The starting design is an antibody Fv modelled against an SDR family NAD(P)-dependent oxidoreductase from Actinomycetes, possibly just one domain of the enzyme.

Target: MSRTYLITGAASGIGKATATRLKAQGHTVIGADLGDADIVTDLATPEGRAHLVQRAGELSGGRLDAVIAGAGLAGFEPRA

Starting Fv: VH: EVQLQQPGPVLVKPGASVRMSCKASGYTFTKGYMNWVKQSHGKSLEWIGIIVPRSGLTKYNQKFKGKATLTVDTSSSTAYMELNSLTSEDSAVYYCTRDKANIPYDYGLHYWGQGTSVTVSS VL: DVVLTQTPLSLPVNIGDQASISCKSTKSLVFGKGYNSLDWYLQKPGQSPQLLIYLASKRASGVPDRFSGSGSGTDFTLKISRVEAEDLGVYYCFQTLGTSTFGSGTKLEIK

Backbone model:
Amino acid sequence: MSRTYLITGAASGIGKATATRLKAQGHTVIGADLGDADIVTDLATPEGRAHLVQRAGELSGGRLDAVIAGAGLAGFEPRA
Amino acid sequence: EVQLQQPGPVLVKPGASVRMSCKASGYTFTKGYMNWVKQSHGKSLEWIGIIVPRSGLTKYNQKFKGKATLTVDTSSSTAYMELNSLTSEDSAVYYCTRDKANIPYDYGLHYWGQGTSVTVSS
Amino acid sequence: DVVLTQTPLSLPVNIGDQASISCKSTKSLVFGKGYNSLDWYLQKPGQSPQLLIYLASKRASGVPDRFSGSGSGTDFTLKISRVEAEDLGVYYCFQTLGTSTFGSGTKLEIK
Repeated sequence: MSRTYLITGAASGIGKATATRLKAQGHTVIGADLGDADIVTDLATPEGRAHLVQRAGELSGGRLDAVIAGAGLAGFEPRA
Repeated sequence: EVQLQQPGPVLVKPGASVRMSCKASGYTFTKGYMNWVKQSHGKSLEWIGIIVPRSGLTKYNQKFKGKATLTVDTSSSTAYMELNSLTSEDSAVYYCTRDKANIPYDYGLHYWGQGTSVTVSS
Repeated sequence: DVVLTQTPLSLPVNIGDQASISCKSTKSLVFGKGYNSLDWYLQKPGQSPQLLIYLASKRASGVPDRFSGSGSGTDFTLKISRVEAEDLGVYYCFQTLGTSTFGSGTKLEIK
């Protein structure tokens, strides 16, 4: 059954690997990161979190099956 | 300057398919999501769907699911829309338009192509 | 889903008049810290639509200050303080919260 995932920290590390794995299993993956991702945003800021909510809602049609924090907790590693 | 170049008018027969292009220039193609909009003659605008150029991820207006297929070719900075099983109700002008994908709170469609007029003749 | 209803559907004016266009949403368009996901577009005769206002009240680059947007939640207004000939055309509101939708359109035309 195809599911829709939002993965934070999707540009590197465990998040990138998880995104790749889920896509290979036939799932829809929306990636979010400060770097190379579908949604580029800084989750350390309120503006960045609101941006994530808006774009993830748009791309998922308001339905997510899971949210995975791939880059650790309070947010995402800076890329610059 | 940002430009979205669309082909000129096309005439097609009912039941056929048509694939139209939207060639982007003046920005990094992956920095904007590409939207497609339909305008039937003398009528309002209808949002068809959106594609994320980085991944090809799409979201469709349910009305157009199964009718429209959105794709991208990032090597040529070109977005495509294919319409299948054409009927007279598909006769319209079709615009590509992009937002500024990754700017928080700025979701406006800042750049528009000139539109491709599709006429489905019986 | 979200339906945007514009009034009036046709707005005849003289050059120099004030004009006011309403857009009402069936659902609140508020997100984040009180931002409103509502745009205004103008389509001049024979042209592609162009963005005028985003986030209910922010003017896009190059848009004259005679255009102003206001409102929040479900009720939004576009005002033109002094209509010029180049302002004639059809105005659309547009929302991007969830599945994106356009309003029905308001034609601004000469009396």

All structures and changes in binding described here come from computation, and none has been checked by experiment. Numbering is sequential along each chain. Antibody residues carry VH or VL, and unprefixed residues belong to the target.

CDR-H2 faces an acidic loop, where VH R54 pairs with D36 and D38 and VH S55 hydrogen-bonds to D38. VH Y33 bonds to the D38 backbone and rests against R55 and L59. CDR-H3 lies along the helix bearing E47, H51 and R55, while VL T96 bonds to Q54.

## Mutant 1: VL T99G

VL T99G is predicted to strengthen binding. The CDR-L3 threonine has no stable contact, and glycine only grazes the end of the target helix and the following loop. New packing appears elsewhere: VH I50 on L59, VH I103 on V40 and VH Y105 on G48. Removing the branched side chain may let the Fv settle closer. This mutant becomes the current lead.

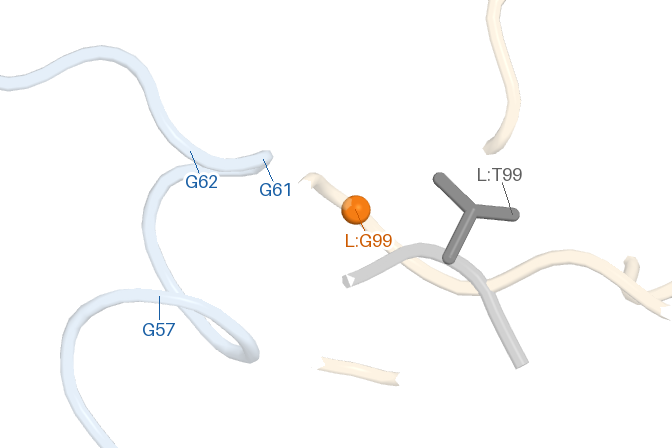
VL T99G beside G57, G61 and G62, with the old side chain gray, the new one orange and target residues blue. Only one of the repeated predictions is pictured each time, with dashes for its possible hydrogen bonds; the text counts only contacts that most of the models share.

## Mutant 2: VH Y33D/V52P and VL G32D/L97E

This mutant is expected to bind far worse than the current lead, and it yields no reliable pose. VH Y33 and VH V52 normally cover D38 and L59, whereas the two VL positions are peripheral. Three added carboxylates could be repelled by an already acidic surface, but no single replacement can be blamed.

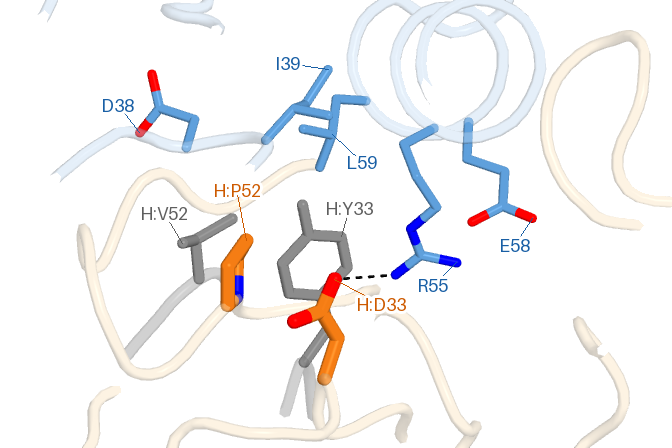
VH Y33D/V52P with D38, I39, R55, E58 and L59.

## Mutant 3: VH Y105F and VL G99L

Computed binding to the target is about equal to that of the current lead. Phenylalanine loses the hydrogen bonds VH Y105 makes to T41 and the D42 backbone, but still packs on E47. The leucine meets G61, and VH A101 gains a backbone bond to R55. Gains may offset losses, and neither replacement is kept.

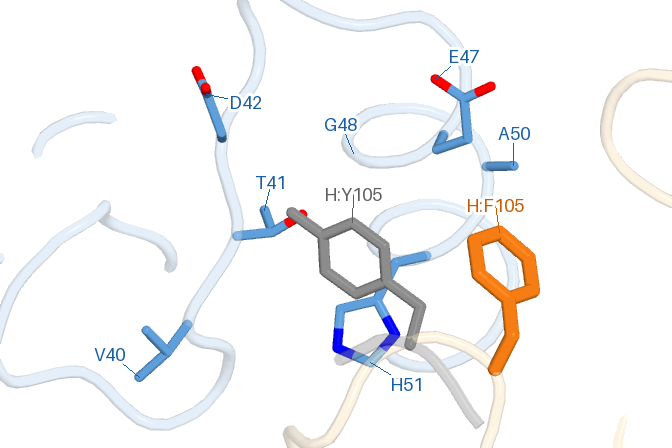
VH Y105F with V40, T41, D42, E47, G48, A50 and H51.

## Mutant 4: VH V52G

With VH V52G, what follows is a large predicted impairment, and the complex cannot be modelled with confidence. The CDR-H2 valine sits against D38 and L59. Glycine probably leaves a cavity there and may loosen the loop. As a lone replacement, it shows how much the model depends on this small hydrophobic side chain.

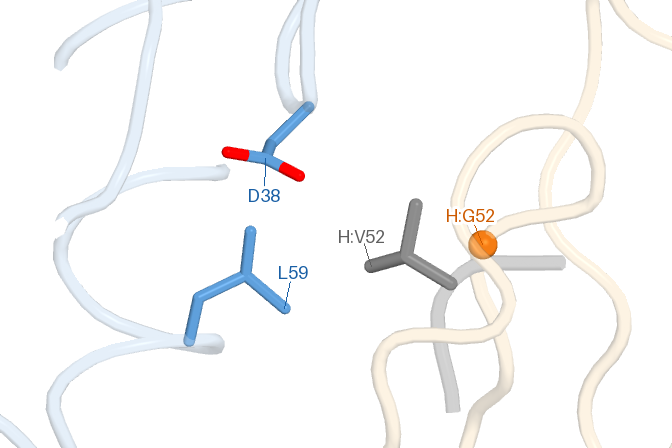
VH V52G with D38 and L59.

## Mutant 5: VL F31Y

VL F31Y leaves predicted binding much as it is. The CDR-L1 ring still lies on A50 and Q54, though no longer on V53. The added hydroxyl finds no hydrogen-bond partner on the target, so it seems to offer little. The current lead stands.

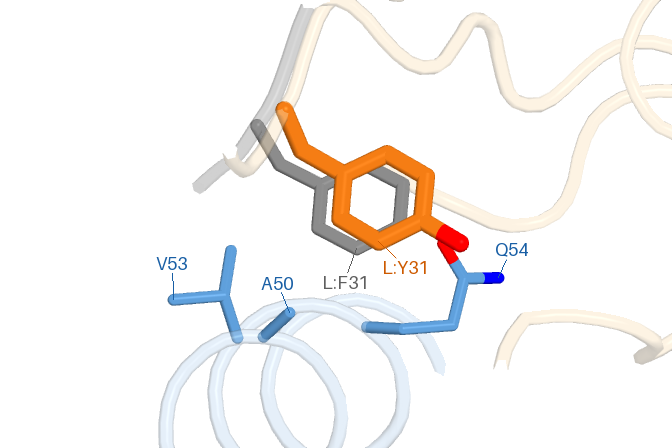
VL F31Y with A50, V53 and Q54.

## Mutant 6: VH I103V/Y107T

Binding for VH I103V/Y107T is likely worse than for the current lead. The shorter valine no longer packs on V40. Threonine touches Q54 and R55 but loses the tyrosine's packing and hydrogen bond with H51. Shrinking both CDR-H3 side chains apparently covers this surface less well, although their separate effects are unknown.

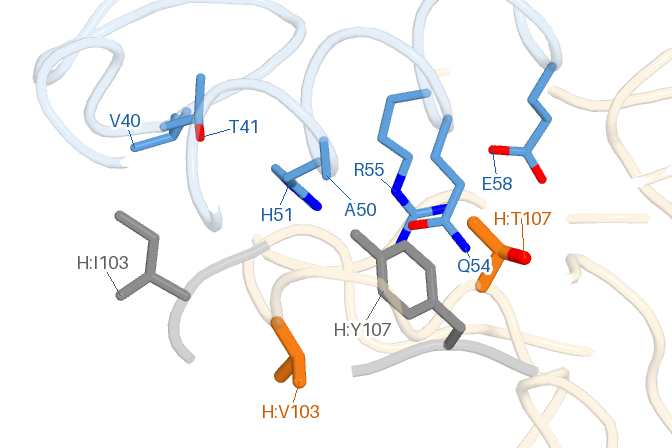
VH I103V/Y107T with V40, T41, A50, H51, Q54, R55 and E58.

## Mutant 7: VH L57E/Y105H

VH L57E/Y105H is predicted to be a much poorer binder, with no dependable pose. Glutamate puts a charge where leucine meets hydrophobic I30 and acidic D38, an unpromising match for both. Histidine offers a smaller, more polar ring where tyrosine spans T41, E47, G48 and H51. Either could contribute.

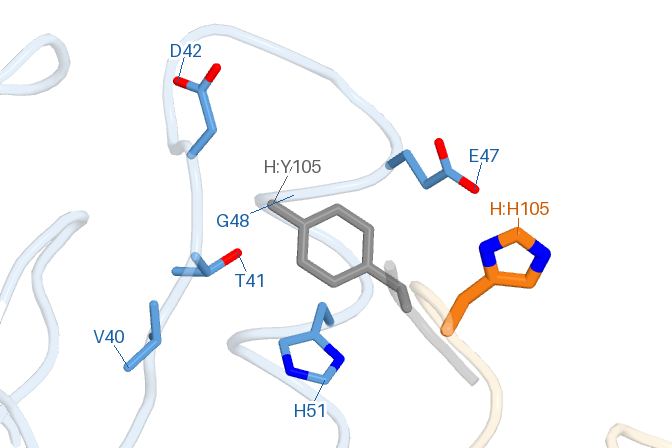
VH Y105H, overlaid on the earlier design's pose, with V40, T41, D42, E47, G48 and H51.

## Mutant 8: VH Y33S/Y105F

This pair brings a steep drop in expected binding. Serine keeps none of the contacts VH Y33 makes with D38, R55 and L59, and phenylalanine retains only E47. Because VH Y105F is tolerated in mutant 3, the serine is the likelier cause, though neither replacement is tested alone.

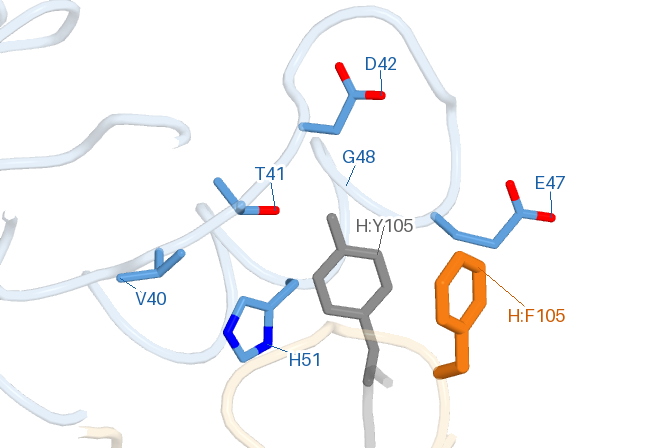
VH Y105F with V40, T41, D42, E47, G48 and H51.

## Mutant 9: VH Y33W

VH Y33W weakens modelled binding. Tryptophan preserves the bond to the D38 backbone and the packing on R55 and L59, and adds I39. However, VH I50 loses E58 and L59, and VH L57 loses D38. The larger ring seems to displace its neighbours, suggesting that tyrosine is the right size for this CDR-H1 site.

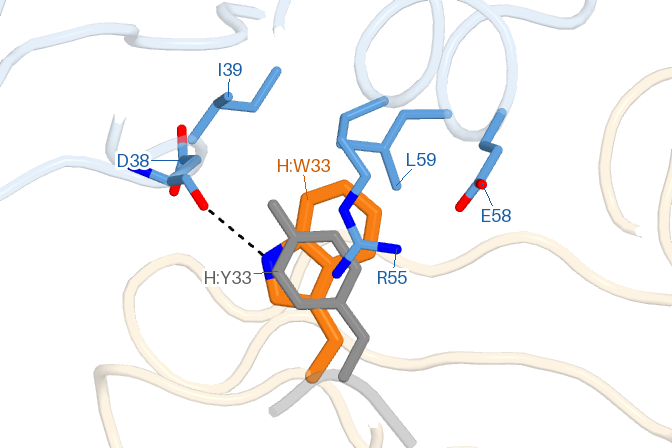
VH Y33W with D38, I39, R55, E58 and L59.

## Mutant 10: VH L57I/K100I and VL Y35F/G98V

Predicted binding falls far below that of the current lead. VH I57 keeps I30 but loses D38, VL F35 adds E47 to its A50 contact, and VH I100 and VL V98 only brush the target. Elsewhere, VH I103 leaves V40 and VH Y105 leaves G48 and H51. These modest shifts do not clearly explain so large a loss.

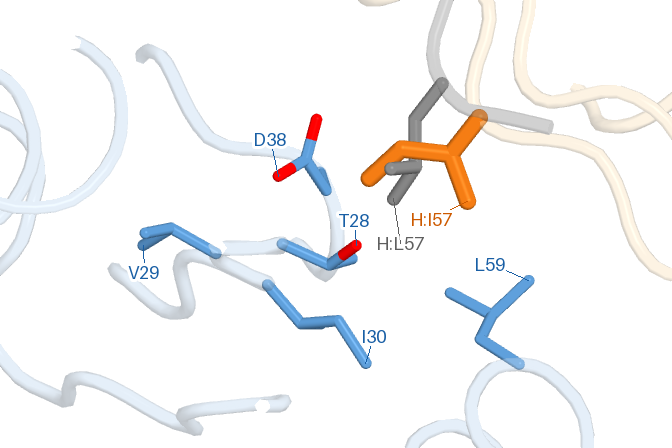
VH L57I with T28, V29, I30, D38 and L59.

## Mutant 11: VH S55G/D99N

VH S55G/D99N is computed to be a better binder. Glycine gives up the hydrogen bond to D38. Asparagine gives up a salt bridge with R55, but also removes a negative charge close to E58. Relief of that repulsion may outweigh the lost bonds, although the pair is not separated. Both replacements enter the current lead.

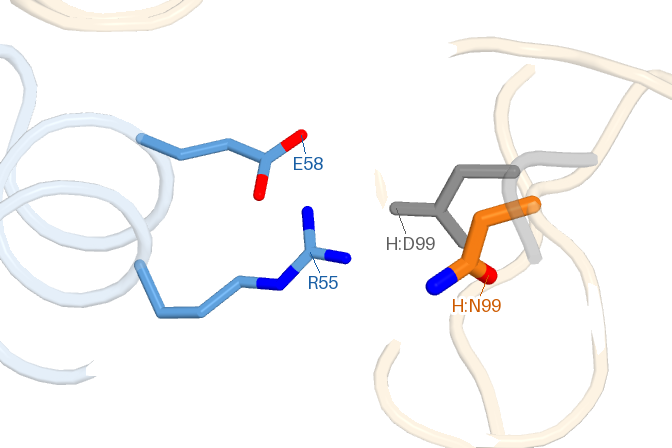
VH D99N with R55 and E58.

## Mutant 12: VH N102I/Y105L/D106W and VL L97N

These replacements lead to severe predicted impairment and no trustworthy pose. Before the change, VH Y105 lies across T41, E47, G48 and H51, the VH D106 backbone bonds to R55, and VL L97 meets Q54, while VH N102 has no stable contact. Removing one large ring and inserting another could reshape CDR-H3, but the cause is unresolved.

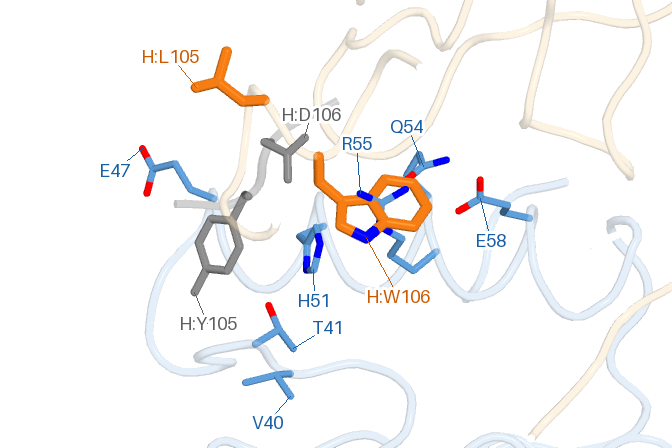
VH Y105L/D106W, overlaid on the earlier design's pose, with V40, T41, E47, H51, Q54, R55 and E58.

## Mutant 13: VH D106S

VH D106S leaves expected binding essentially unchanged. Serine makes the same backbone hydrogen bond to R55 as aspartate. Since the main chain supplies this contact, the carboxylate appears dispensable. The current lead retains aspartate.

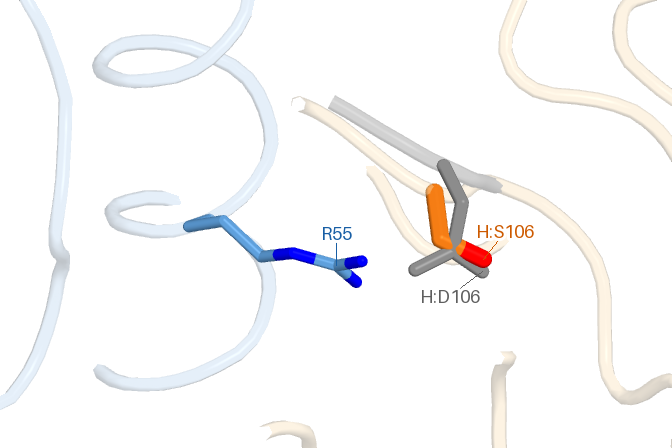
VH D106S with R55.

## Mutant 14: VL S37G/T96I/G98N/S100K

Binding here is likely far weaker than in the current lead. VL I96 keeps the backbone bond to Q54 but cannot make threonine's side-chain bond. VL K100 gains a salt bridge with E58 while approaching the like charge of R55. VL G37 and VL N98 make no lasting contact, and VH I50 and VH L57 lose packing. The new ion pair apparently cannot repay these combined costs.

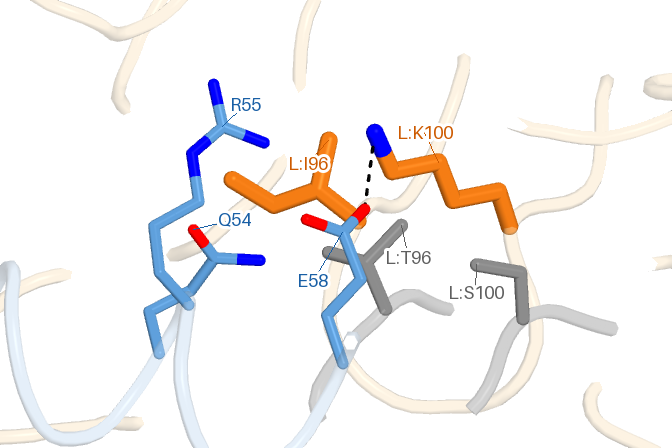
VL T96I/S100K with Q54, R55 and E58.

## Mutant 15: VH N102D and VL G99T

This mutant is predicted to bind much less well. Aspartate gains hydrogen bonds to H51 and the V40 backbone, plus a salt bridge with R55. Threonine, however, loses the backbone bond that VL G99 now makes with G57. Reversing the gain of mutant 1 plausibly hurts, and burying a carboxylate may cost more than its bonds return.

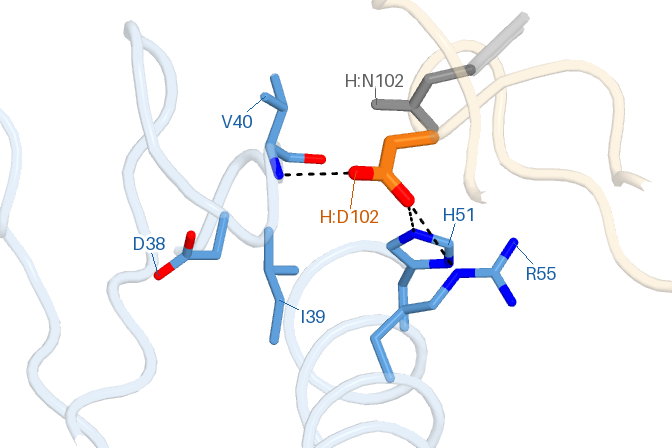
VH N102D with D38, I39, V40, H51 and R55.

## Mutant 16: VH G55S/K59L/K100G and VL G98K

The computed result is enhanced binding. VH S55 restores the hydrogen bond to D38, and VH R54 regains its salt bridge there, though it also nears the like-charged K23. VH L59 packs on the target's L59 and S60 as lysine did, but without a charge. VL K98 reaches G62, while VH G100 scarcely meets R55. Credit cannot be divided, and all four are kept.

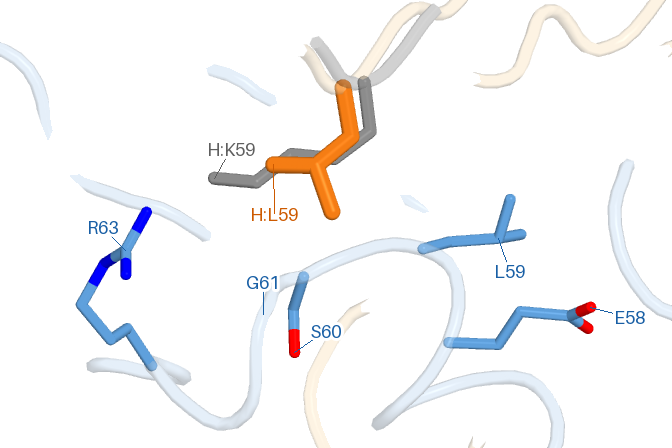
VH K59L with E58, L59, S60, G61 and R63.

## What the target favors

Mutant 16 is the best design overall, with a confidently modelled interface and far better predicted binding than the start. It carries VH K59L/D99N/K100G and VL G98K/T99G.

Final Fv: VH: EVQLQQPGPVLVKPGASVRMSCKASGYTFTKGYMNWVKQSHGKSLEWIGIIVPRSGLTLYNQKFKGKATLTVDTSSSTAYMELNSLTSEDSAVYYCTRNGANIPYDYGLHYWGQGTSVTVSS VL: DVVLTQTPLSLPVNIGDQASISCKSTKSLVFGKGYNSLDWYLQKPGQSPQLLIYLASKRASGVPDRFSGSGSGTDFTLKISRVEAEDLGVYYCFQTLKGSTFGSGTKLEIK

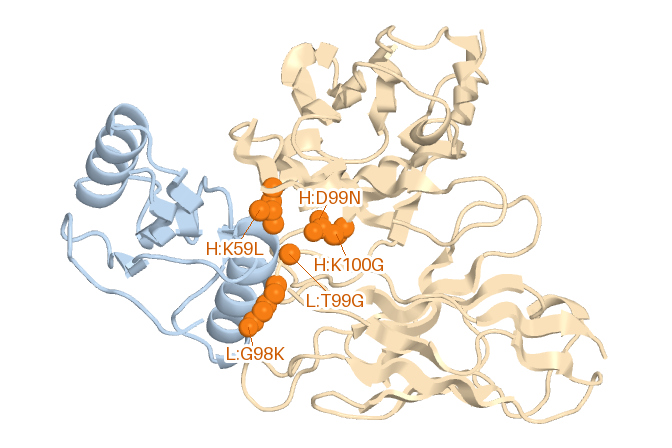
The final complex, with the target pale blue, the Fv pale orange and side chains that differ from the start as orange spheres.

The predictions favor a snug hydrophobic cover over D38 and L59, built on tyrosine at VH 33 and valine at VH 52, with leucine at VH 57 reaching I30. In the best design, VH R54 and VH S55 answer the acidic loop with a positive charge and a hydroxyl. Along the helix, the models favor aromatic rings at VH 105 and VH 107, threonine at VL 96 for Q54, and glycine over threonine at VL 99. Neutral asparagine at VH 99 appears to suit the neighbouring opposite charges of R55 and E58.

The predictions argue against changing the size of VH Y33 or removing the VH V52 side chain and, less directly, against trimming CDR-H3 or adding acids near D38. Extra salt bridges are no guarantee of improvement, especially when existing packing or hydrogen bonds are lost alongside them.